Scientist: The target is a DUF6455 domain-containing protein from Paracoccaceae.

Target sequence: MTCHPPKPLGDATTHYWLVQDMARAAGVDLAAEVESGNLTTENWSNMVQRCRGCAWERDGGCSRWMAAQETDDPIDVPSLCENVETFAKLRMPAAE

Starting antibody Fv, numbered sequentially along each chain: VH: QVQLQQSGPDVVRPGVSVKISCKGSGYTSTITTAHWVKQSHAKSLEWIGVIATIFEIIKYNQKFKGKAAITVDKSSSTAYLELARLTSEDSAIYYCASDQSMFILEYWGQGTSVTVSS VL: DIVLTQSPATLSVTPGDSVSLSCRASQTVYRELHWYQQKSHESPRLLIKYAKRRLSGIPSRFSGSGSGTDFTLSINSVETEDFGMYFCQQSYDGTVTFGAGTKLELK

The two are predicted to dock like this:
């Protein structure tokens, strides 16, 4: 079996908007996190870059999963999401 | 509660441009998306495009590229739609809208009537 | 391009009737199909997102069903305030596309 060439990155605009939609589903307001200092705009840009490499969304998996949710309550981000650990960190309250 | 307030109606001559405003207010100090939708005399709804306000990322309906320009002034939480080289086919009601879920338009402005009259 | 076909173009009904409005997509949009109401001289109002998820404050007589290509908005026991236009809209391909609408009017 020959090695396949690397797959191209997903569209930057599309994945910017997917990151926003996943944040909403996780109950994370990225703009508010930047305002409070919990997230830099560079960190946010890196989230978009990671999302562009997501194999799950290459066939629409992330989009279909998002559409299947039955509630407005915050939900756990699936492990298939390239940003799962970042969203988990952002959902944690600041230590007191 | 997001509230969207649009600028008033315009009657303009063919060949000029018009700029419509949409100011957000309410629960959050910043609107995060602003969509624009055209409603023609046939009552059909056509999506023009959207701006994601934080990084000013814009996506246009291909049909409106070259006709429409979407911008935002983040300091005033105001989005703008500029329509160029107007013809009678541009006469319509133009709505701004904001989403809660990507590309699902939950909040709507009151609409702005544009009439192109010779 | 995804095309949404709504039928019928007009429904004439008496208050108390139950009706179904159809929206058919030219290709699968999975569950990314949404319903709006527009009353005369008003802005559109989102009723249902993701085929069946009713927004807060929308009366329970409104319900949505379907997936893939065939979708239905049902109104159980139409009330006089329900008359107006109903639009379906897809978001599957990262754009916003509307159907031509169905007019619900008094018989």
């Amino acid at each position: 079996m020959t090695c396949h060439p690397p797959k191209p990155l997903g569209d930057a605009t599309t994945h910017y908007w997917l990151v926003q939609d996943m944040a909403r589903a996780a109950g994370v307001d990225l703009a508010a996190e930047v305002e409070s200092g919990n997230l830099t705009t560079e960190n946010w840009s890196n989230m978009v870059q990671r999302c562009r490499g997501c194999a799950w969304e290459r066939d629409g998996g992330c989009s279909r999963w998002m559409a299947a949710q039955e509630t407005d309550d915050p939900i756990d981000v699936p492990s298939l999401c390239e940003n799962v650990e970042t969203f988990a960190k952002l959902r944690m309250p600041a230590a007191e | 509660q997001v509230q969207l307030q649009q600028s008033g109606p315009d009657v303009v001559r063919p060949g000029v441009s018009v700029k419509i405003s949409c100011k957000g207010s309410g629960y959050t100090s910043t609107i995060t998306t602003a969509h624009w939708v055209k409603q023609s005399h046939a009552k059909s709804l056509e999506w023009i495009g959207v701006i994601a306000t934080i990084f000013e990322i814009i996506k246009y309906n291909q049909k409106f590229k070259g006709k429409a320009a979407i911008t935002v002034d983040k300091s005033s939480s105001t989005a703008y739609l500029e329509l160029a080289r107007l013809t009678s086919e541009d006469s319509a009601i133009y709505y701004c809208a904001s989403d809660q879920s990507m590309f699902i338009l939950e909040y709507w402005g009151q609409g702005t009537s544009v009439t192109v009259s010779s | 391009d995804i095309v949404l076909t709504q039928s019928p173009a007009t429904l004439s009904v008496t208050p108390g009737d139950s009706v179904s409005l159809s929206c058919r997509a030219s290709q699968t949009v999975y569950r990314e199909l949404h319903w709006y109401q527009q009353k005369s001289h008003e802005s559109p109002r989102l009723l249902i997102k993701y085929a069946k998820r009713r927004l807060s404050g929308i009366p329970s007589r409104f319900s949505g069903s379907g997936s893939g290509t065939d979708f239905t908005l049902s109104i159980n026991s139409v009330e006089t305030e329900d008359f107006g236009m109903y639009f379906c809209q897809q978001s599957y391909d990262g754009t916003v596309t509307f159907g031509a609408g169905t007019k619900l009017e008094l018989k």

All structures are computed, and every verdict on binding is a prediction, not a measurement.

The first mutant has heavy-chain T to D at position 33 and M to R at 102, plus light-chain E to Y at 32. What happens?

Colleague: Originally T33 has no steady contact, M102 lies against target W17 and D21, and E32 against target A67. The modelled interface improves, making this the working design. D33 hydrogen-bonds to W17, R102 forms a salt bridge with D21, and Y32 adds a hydrogen bond to the target's M66 backbone. Any of these could help.

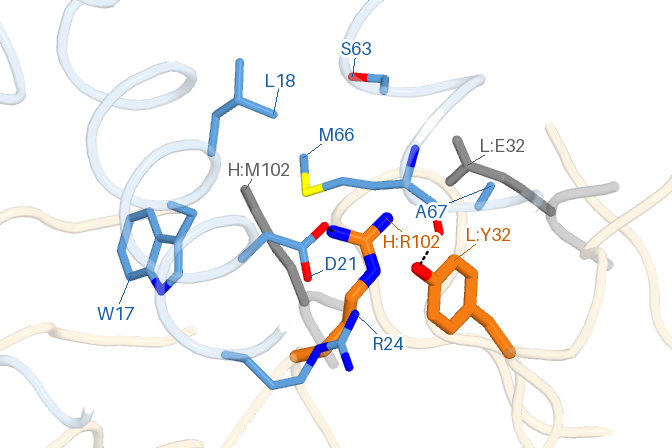
Heavy-chain M to R at 102 and light-chain E to Y at 32 near target W17, D21, M66 and A67, with old side chains gray, new ones orange and target residues blue. In every panel, a dashed line is a polar contact in that particular model; the description keeps to bonds found in a majority of the models.

Scientist: What about light-chain R to K at position 31 and Y to S at 32?

Colleague: R31 touches target E70 and bonds to the Q69 backbone, though near the like-charged R24; Y32 meets M66 and A67. The modelled interface deteriorates. K31 gains a salt bridge to E70, but S32 hardly reaches A67. Losing the ring and both backbone bonds may outweigh that gain.

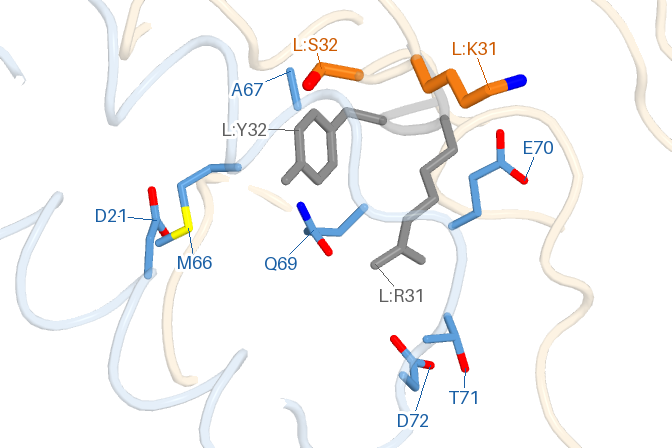
Light-chain R to K at 31 and Y to S at 32, near target A67 and E70.

Scientist: Heavy-chain V to I at position 50 and R to L at 102, with light-chain R to S at 31?

Colleague: V50 touches target W17, R102 pairs with D21, and R31 meets Q69 and E70. The modelled interface deteriorates sharply. No reliable pose emerges, so contacts cannot explain why.

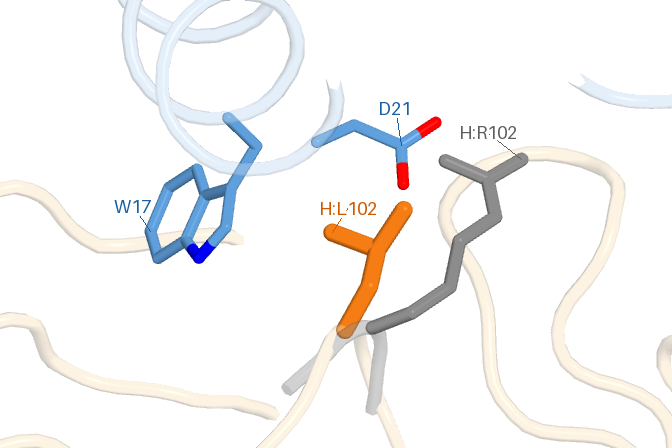
Heavy-chain R to L at 102, overlaid on the earlier pose, near target W17 and D21.

Scientist: Heavy-chain I to T at position 57?

Colleague: I57, in CDR-H2, rests against target T13, Y16 and W17. With threonine, the modelled interface deteriorates. Y16 loses contact with both this residue and heavy-chain I54, suggesting that the aromatic patch prefers a larger, nonpolar partner.

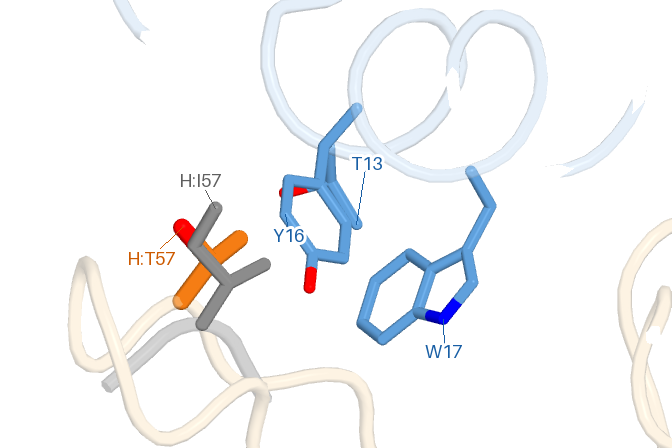
Heavy-chain I to T at 57, near target T13, Y16 and W17.

Scientist: And light-chain R to Q at position 31 alone?

Colleague: This replaces the CDR-L1 arginine contacting target Q69 and E70, and the modelled interface deteriorates. Q31 only grazes A67, the pose shifts, and light-chain Y32 loses its bond to target M66. The arginine's contacts may help hold this pose.

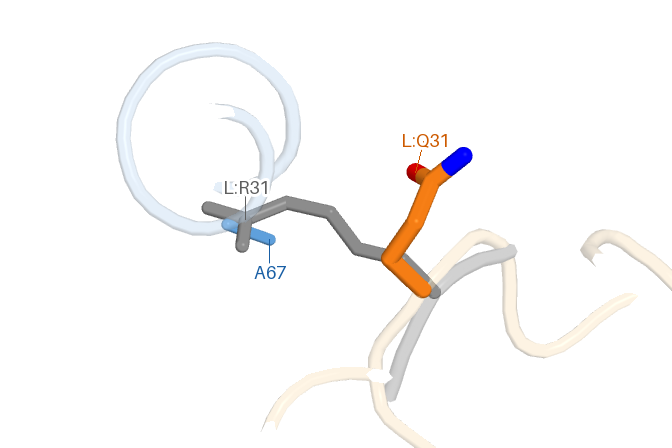
Light-chain R to Q at 31 near target A67, with the old binder overlaid on the new pose.

Scientist: Light-chain G to Y at position 94?

Colleague: G94, in CDR-L3, has no steady contact. The modelled interface improves, and this becomes the working design. Y94 lies against target T14, W17 and D21 and hydrogen-bonds to D21. Tyrosine probably suits a site offering both nonpolar surface for its ring and a carboxylate for its hydroxyl.

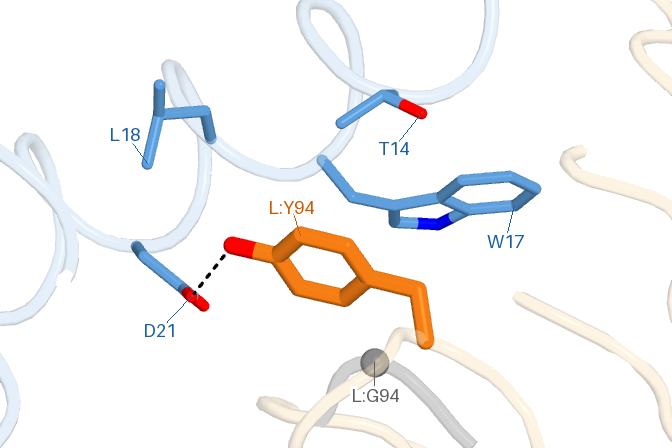
Light-chain G to Y at 94, near target T14, W17 and D21.

Scientist: Heavy-chain I to L at position 31 and R to M at 102?

Colleague: I31 touches target A31 and W44, while R102 pairs with D21. The modelled interface holds about level, so the working design stays. L31 has no steady contact, and M102 lies along W17, Q20 and D21, perhaps replacing the salt bridge with broader packing.

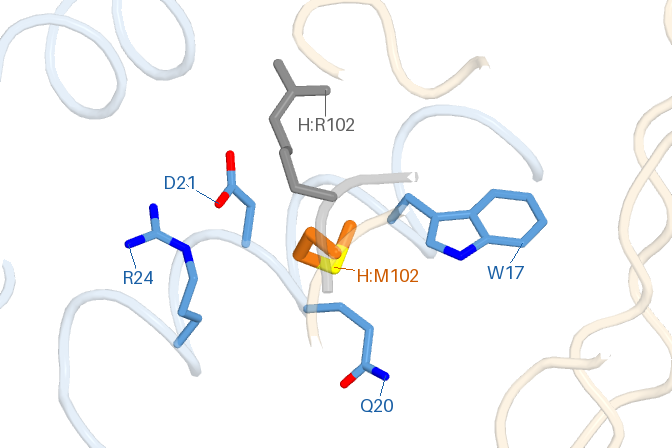
Heavy-chain R to M at 102, near target W17, Q20 and D21.

Scientist: What if heavy-chain I to L at position 31 comes alone?

Colleague: Replacing that neighbour of target A31 and W44 leaves the modelled interface essentially unchanged. L31 keeps only A31, so its reach to W44 seems dispensable. This also suggests that methionine at heavy-chain 102 is roughly neutral.

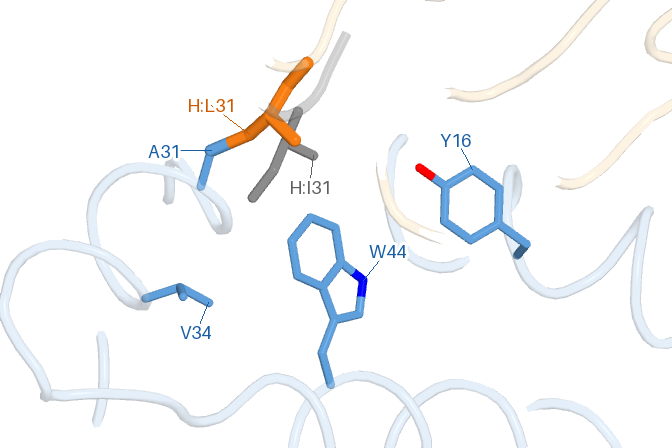
Heavy-chain I to L at 31, near target A31 and W44.

Scientist: Heavy-chain I to L at position 54 and F to V at 103?

Colleague: I54 contacts target Y16, T41 and W44, and F103 contacts W17. Here the modelled interface deteriorates. L54 loses Y16, and V103 makes no steady contact. Reduced cover over the target's aromatic rings is a plausible cause, though the substitutions cannot be separated.

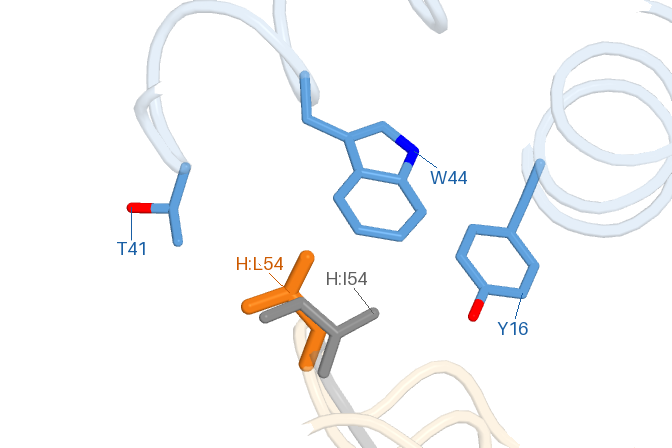
Heavy-chain I to L at 54, near target Y16, T41 and W44.

Scientist: Heavy-chain Q to S at position 100?

Colleague: Q100 sits in CDR-H3 without a steady target contact. The modelled interface stays much the same, as does the working design. Serine makes no contact either, which probably explains the tolerance.

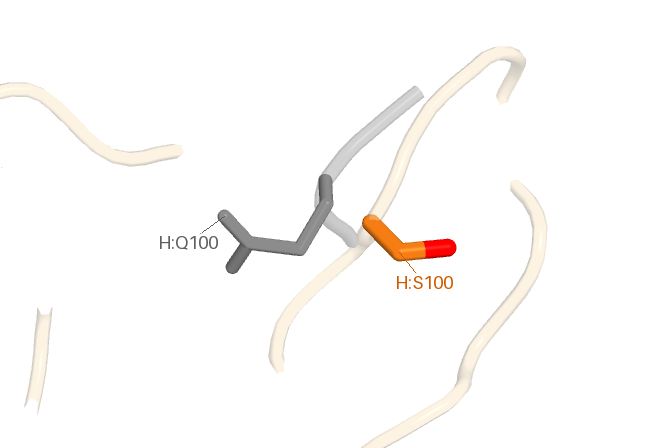
Heavy-chain Q to S at 100, with no target residue close enough to draw.

Scientist: Heavy-chain D to E at position 33 with light-chain R to P at 31?

Colleague: D33 hydrogen-bonds to target W17. R31 now bonds to the backbone of target M66, A67 and Q69, still near R24. The modelled interface improves, and both substitutions enter the working design. The longer E33 keeps the bond and also packs against W17, while P31 rests on A67. Proline removes a possible repulsion and may stiffen the loop. Glutamine also removes the charge yet fares worse, so charge relief alone is an unlikely explanation.

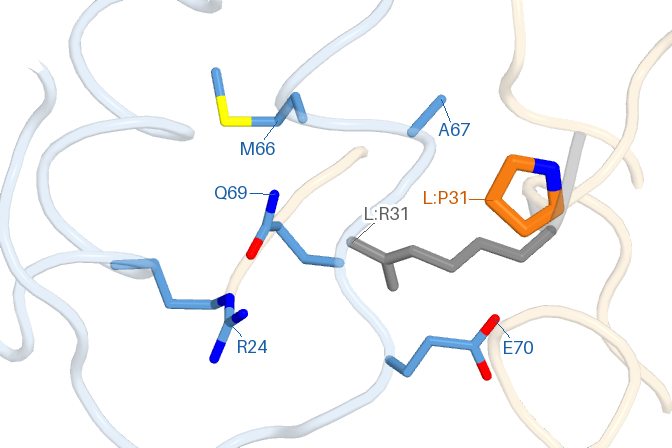
Light-chain R to P at 31, near target R24, A67 and Q69.

Scientist: Heavy-chain S to Q at position 101 and R to S at 102, plus light-chain Y to G at 32?

Colleague: S101 hydrogen-bonds to target R24, R102 pairs with D21, and Y32 covers A67. The modelled interface deteriorates markedly. Q101 only brushes the target and G32 loses contact, although S102 hydrogen-bonds to D21 and touches W17. The losses at several sites may add up.

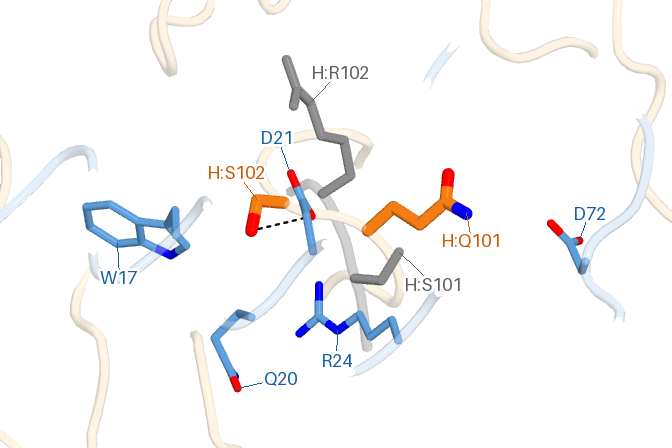
Heavy-chain S to Q at 101 and R to S at 102, near target D21 and R24.

Scientist: Heavy-chain I to V at position 54 and F to Y at 55?

Colleague: I54 now touches target A31 and W44, while F55 spans Y16, T41, W44 and S45. The modelled interface deteriorates. V54 loses A31, and Y55 loses S45 while bonding to the T41 backbone. The new bond apparently fails to repay the lost packing.

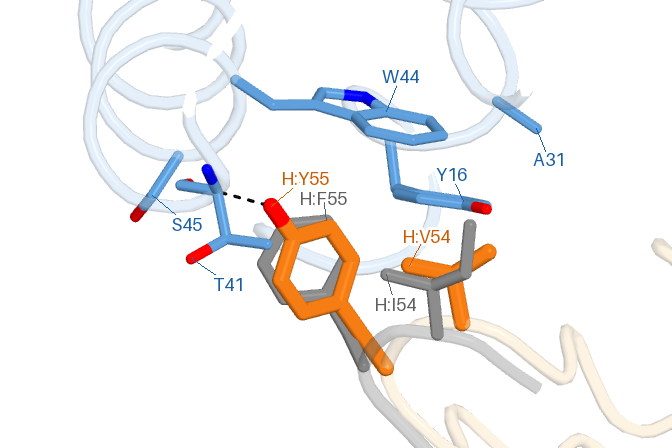
Heavy-chain I to V at 54 and F to Y at 55, near target A31, T41 and W44.

Scientist: Heavy-chain F to I at position 55 and R to S at 102?

Colleague: These replace the ring spanning target Y16, T41, W44 and S45, and the salt bridge to D21. A large deterioration of the modelled interface follows. I55 retains only Y16, and S102 hydrogen-bonds to D21 and the W17 backbone. Losing the broad ring probably hurts, but serine at 102 appears in another steep decline and may contribute.

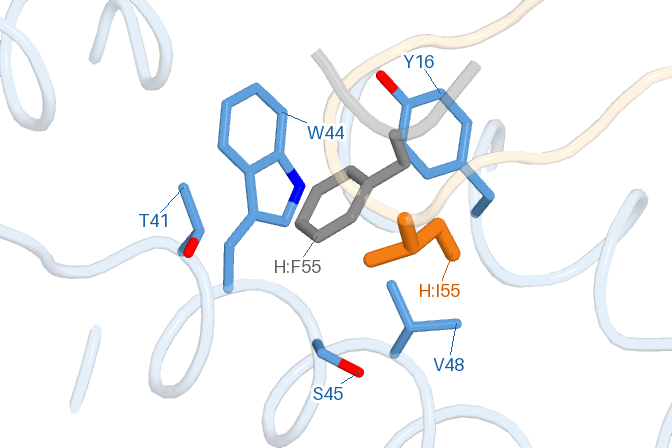
Heavy-chain F to I at 55, near target Y16, T41, W44 and S45.

Scientist: Heavy-chain E to D at position 33 and I to V at 54?

Colleague: E33 bonds to and packs against target W17; I54 touches A31 and W44. The modelled interface barely changes, and neither is kept. D33 retains the bond and gains a salt bridge to R24, while V54 keeps only W44. Unless the two offset each other, valine is tolerated, which points toward tyrosine at 55 in the earlier decline.

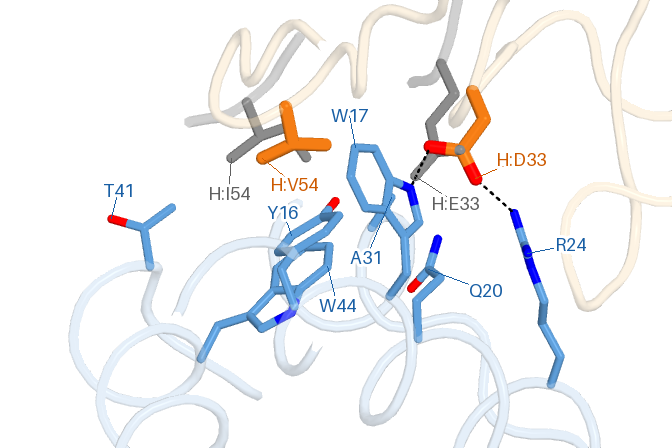
Heavy-chain E to D at 33 and I to V at 54, near target W17, R24 and W44.

Scientist: Heavy-chain K to W at position 59 and light-chain R to Q at 53?

Colleague: K59 lies against target W17. R53, in CDR-L2, grips the target loop from Q69 to T71 and forms a salt bridge with D72. The modelled interface deteriorates severely. Q53 makes only a bond to the E70 backbone, W59 touches T13 instead of W17, and heavy-chain E33 loses its W17 bond. Either the loosened acidic loop or the disturbance around W17 could be responsible.

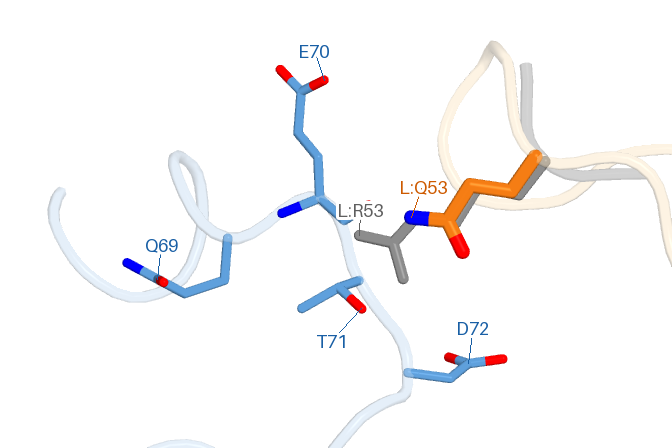
Light-chain R to Q at 53, near target Q69, E70, T71 and D72.

Scientist: Heavy-chain E to K at position 33 and light-chain Y to E at 30?

Colleague: E33 bonds to target W17, and Y30 now lacks steady contact. The modelled interface is about the same, so the working design stands. K33 lies along W17 and Q20 and pairs with D21, while E30 makes no steady contact. Position 33 seems to accept either charge by switching partners.

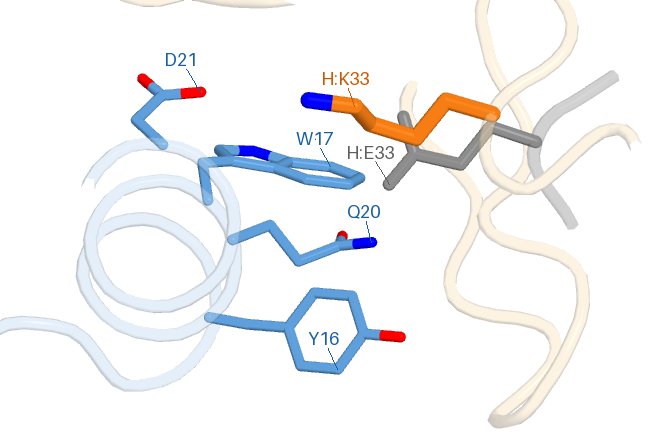
Heavy-chain E to K at 33, near target W17, Q20 and D21.

Scientist: Which design is best overall?

Colleague: The one with heavy-chain E33 and R102 and light-chain P31, Y32 and Y94. Its modelled interface is confidently predicted and greatly improved over the start.

Final sequence: VH: QVQLQQSGPDVVRPGVSVKISCKGSGYTSTITEAHWVKQSHAKSLEWIGVIATIFEIIKYNQKFKGKAAITVDKSSSTAYLELARLTSEDSAIYYCASDQSRFILEYWGQGTSVTVSS VL: DIVLTQSPATLSVTPGDSVSLSCRASQTVYPYLHWYQQKSHESPRLLIKYAKRRLSGIPSRFSGSGSGTDFTLSINSVETEDFGMYFCQQSYDYTVTFGAGTKLELK

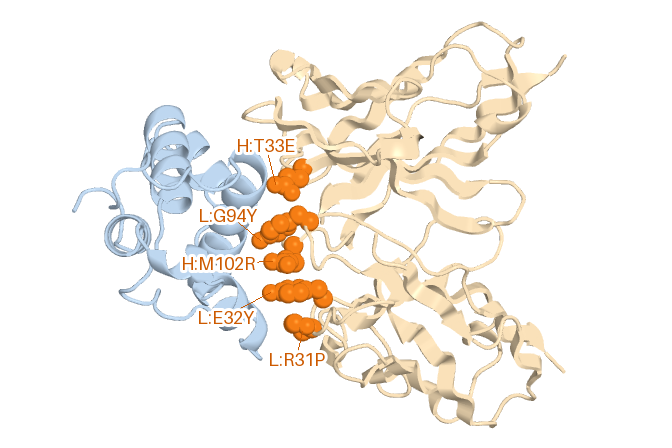
The final complex, target pale blue and binder pale orange, with side chains differing from the start as orange spheres.

Scientist: So what does this target want from a binder?

Colleague: The predictions favor nonpolar cover for target Y16, W17 and W44, from heavy-chain F55, I57, F103 and a branched residue at 54. They favor tyrosine at light-chain 94, the only improvement traced to a single substitution, bridging target W17 and D21. Heavy-chain 102 seems to suit arginine or methionine beside D21, while heavy-chain 33 accepts aspartate, glutamate or lysine beside W17.

The target's acidic E70 and D72 are met by light-chain K49, K52 and R53, and target A67 by light-chain P31 and Y32.

The predictions disfavor threonine at heavy-chain 57 and glutamine at light-chain 31. With less certainty, since these come in combinations, they argue against replacing heavy-chain F55, shrinking heavy-chain 102, 103 or light-chain 32, and removing the charge at light-chain 53.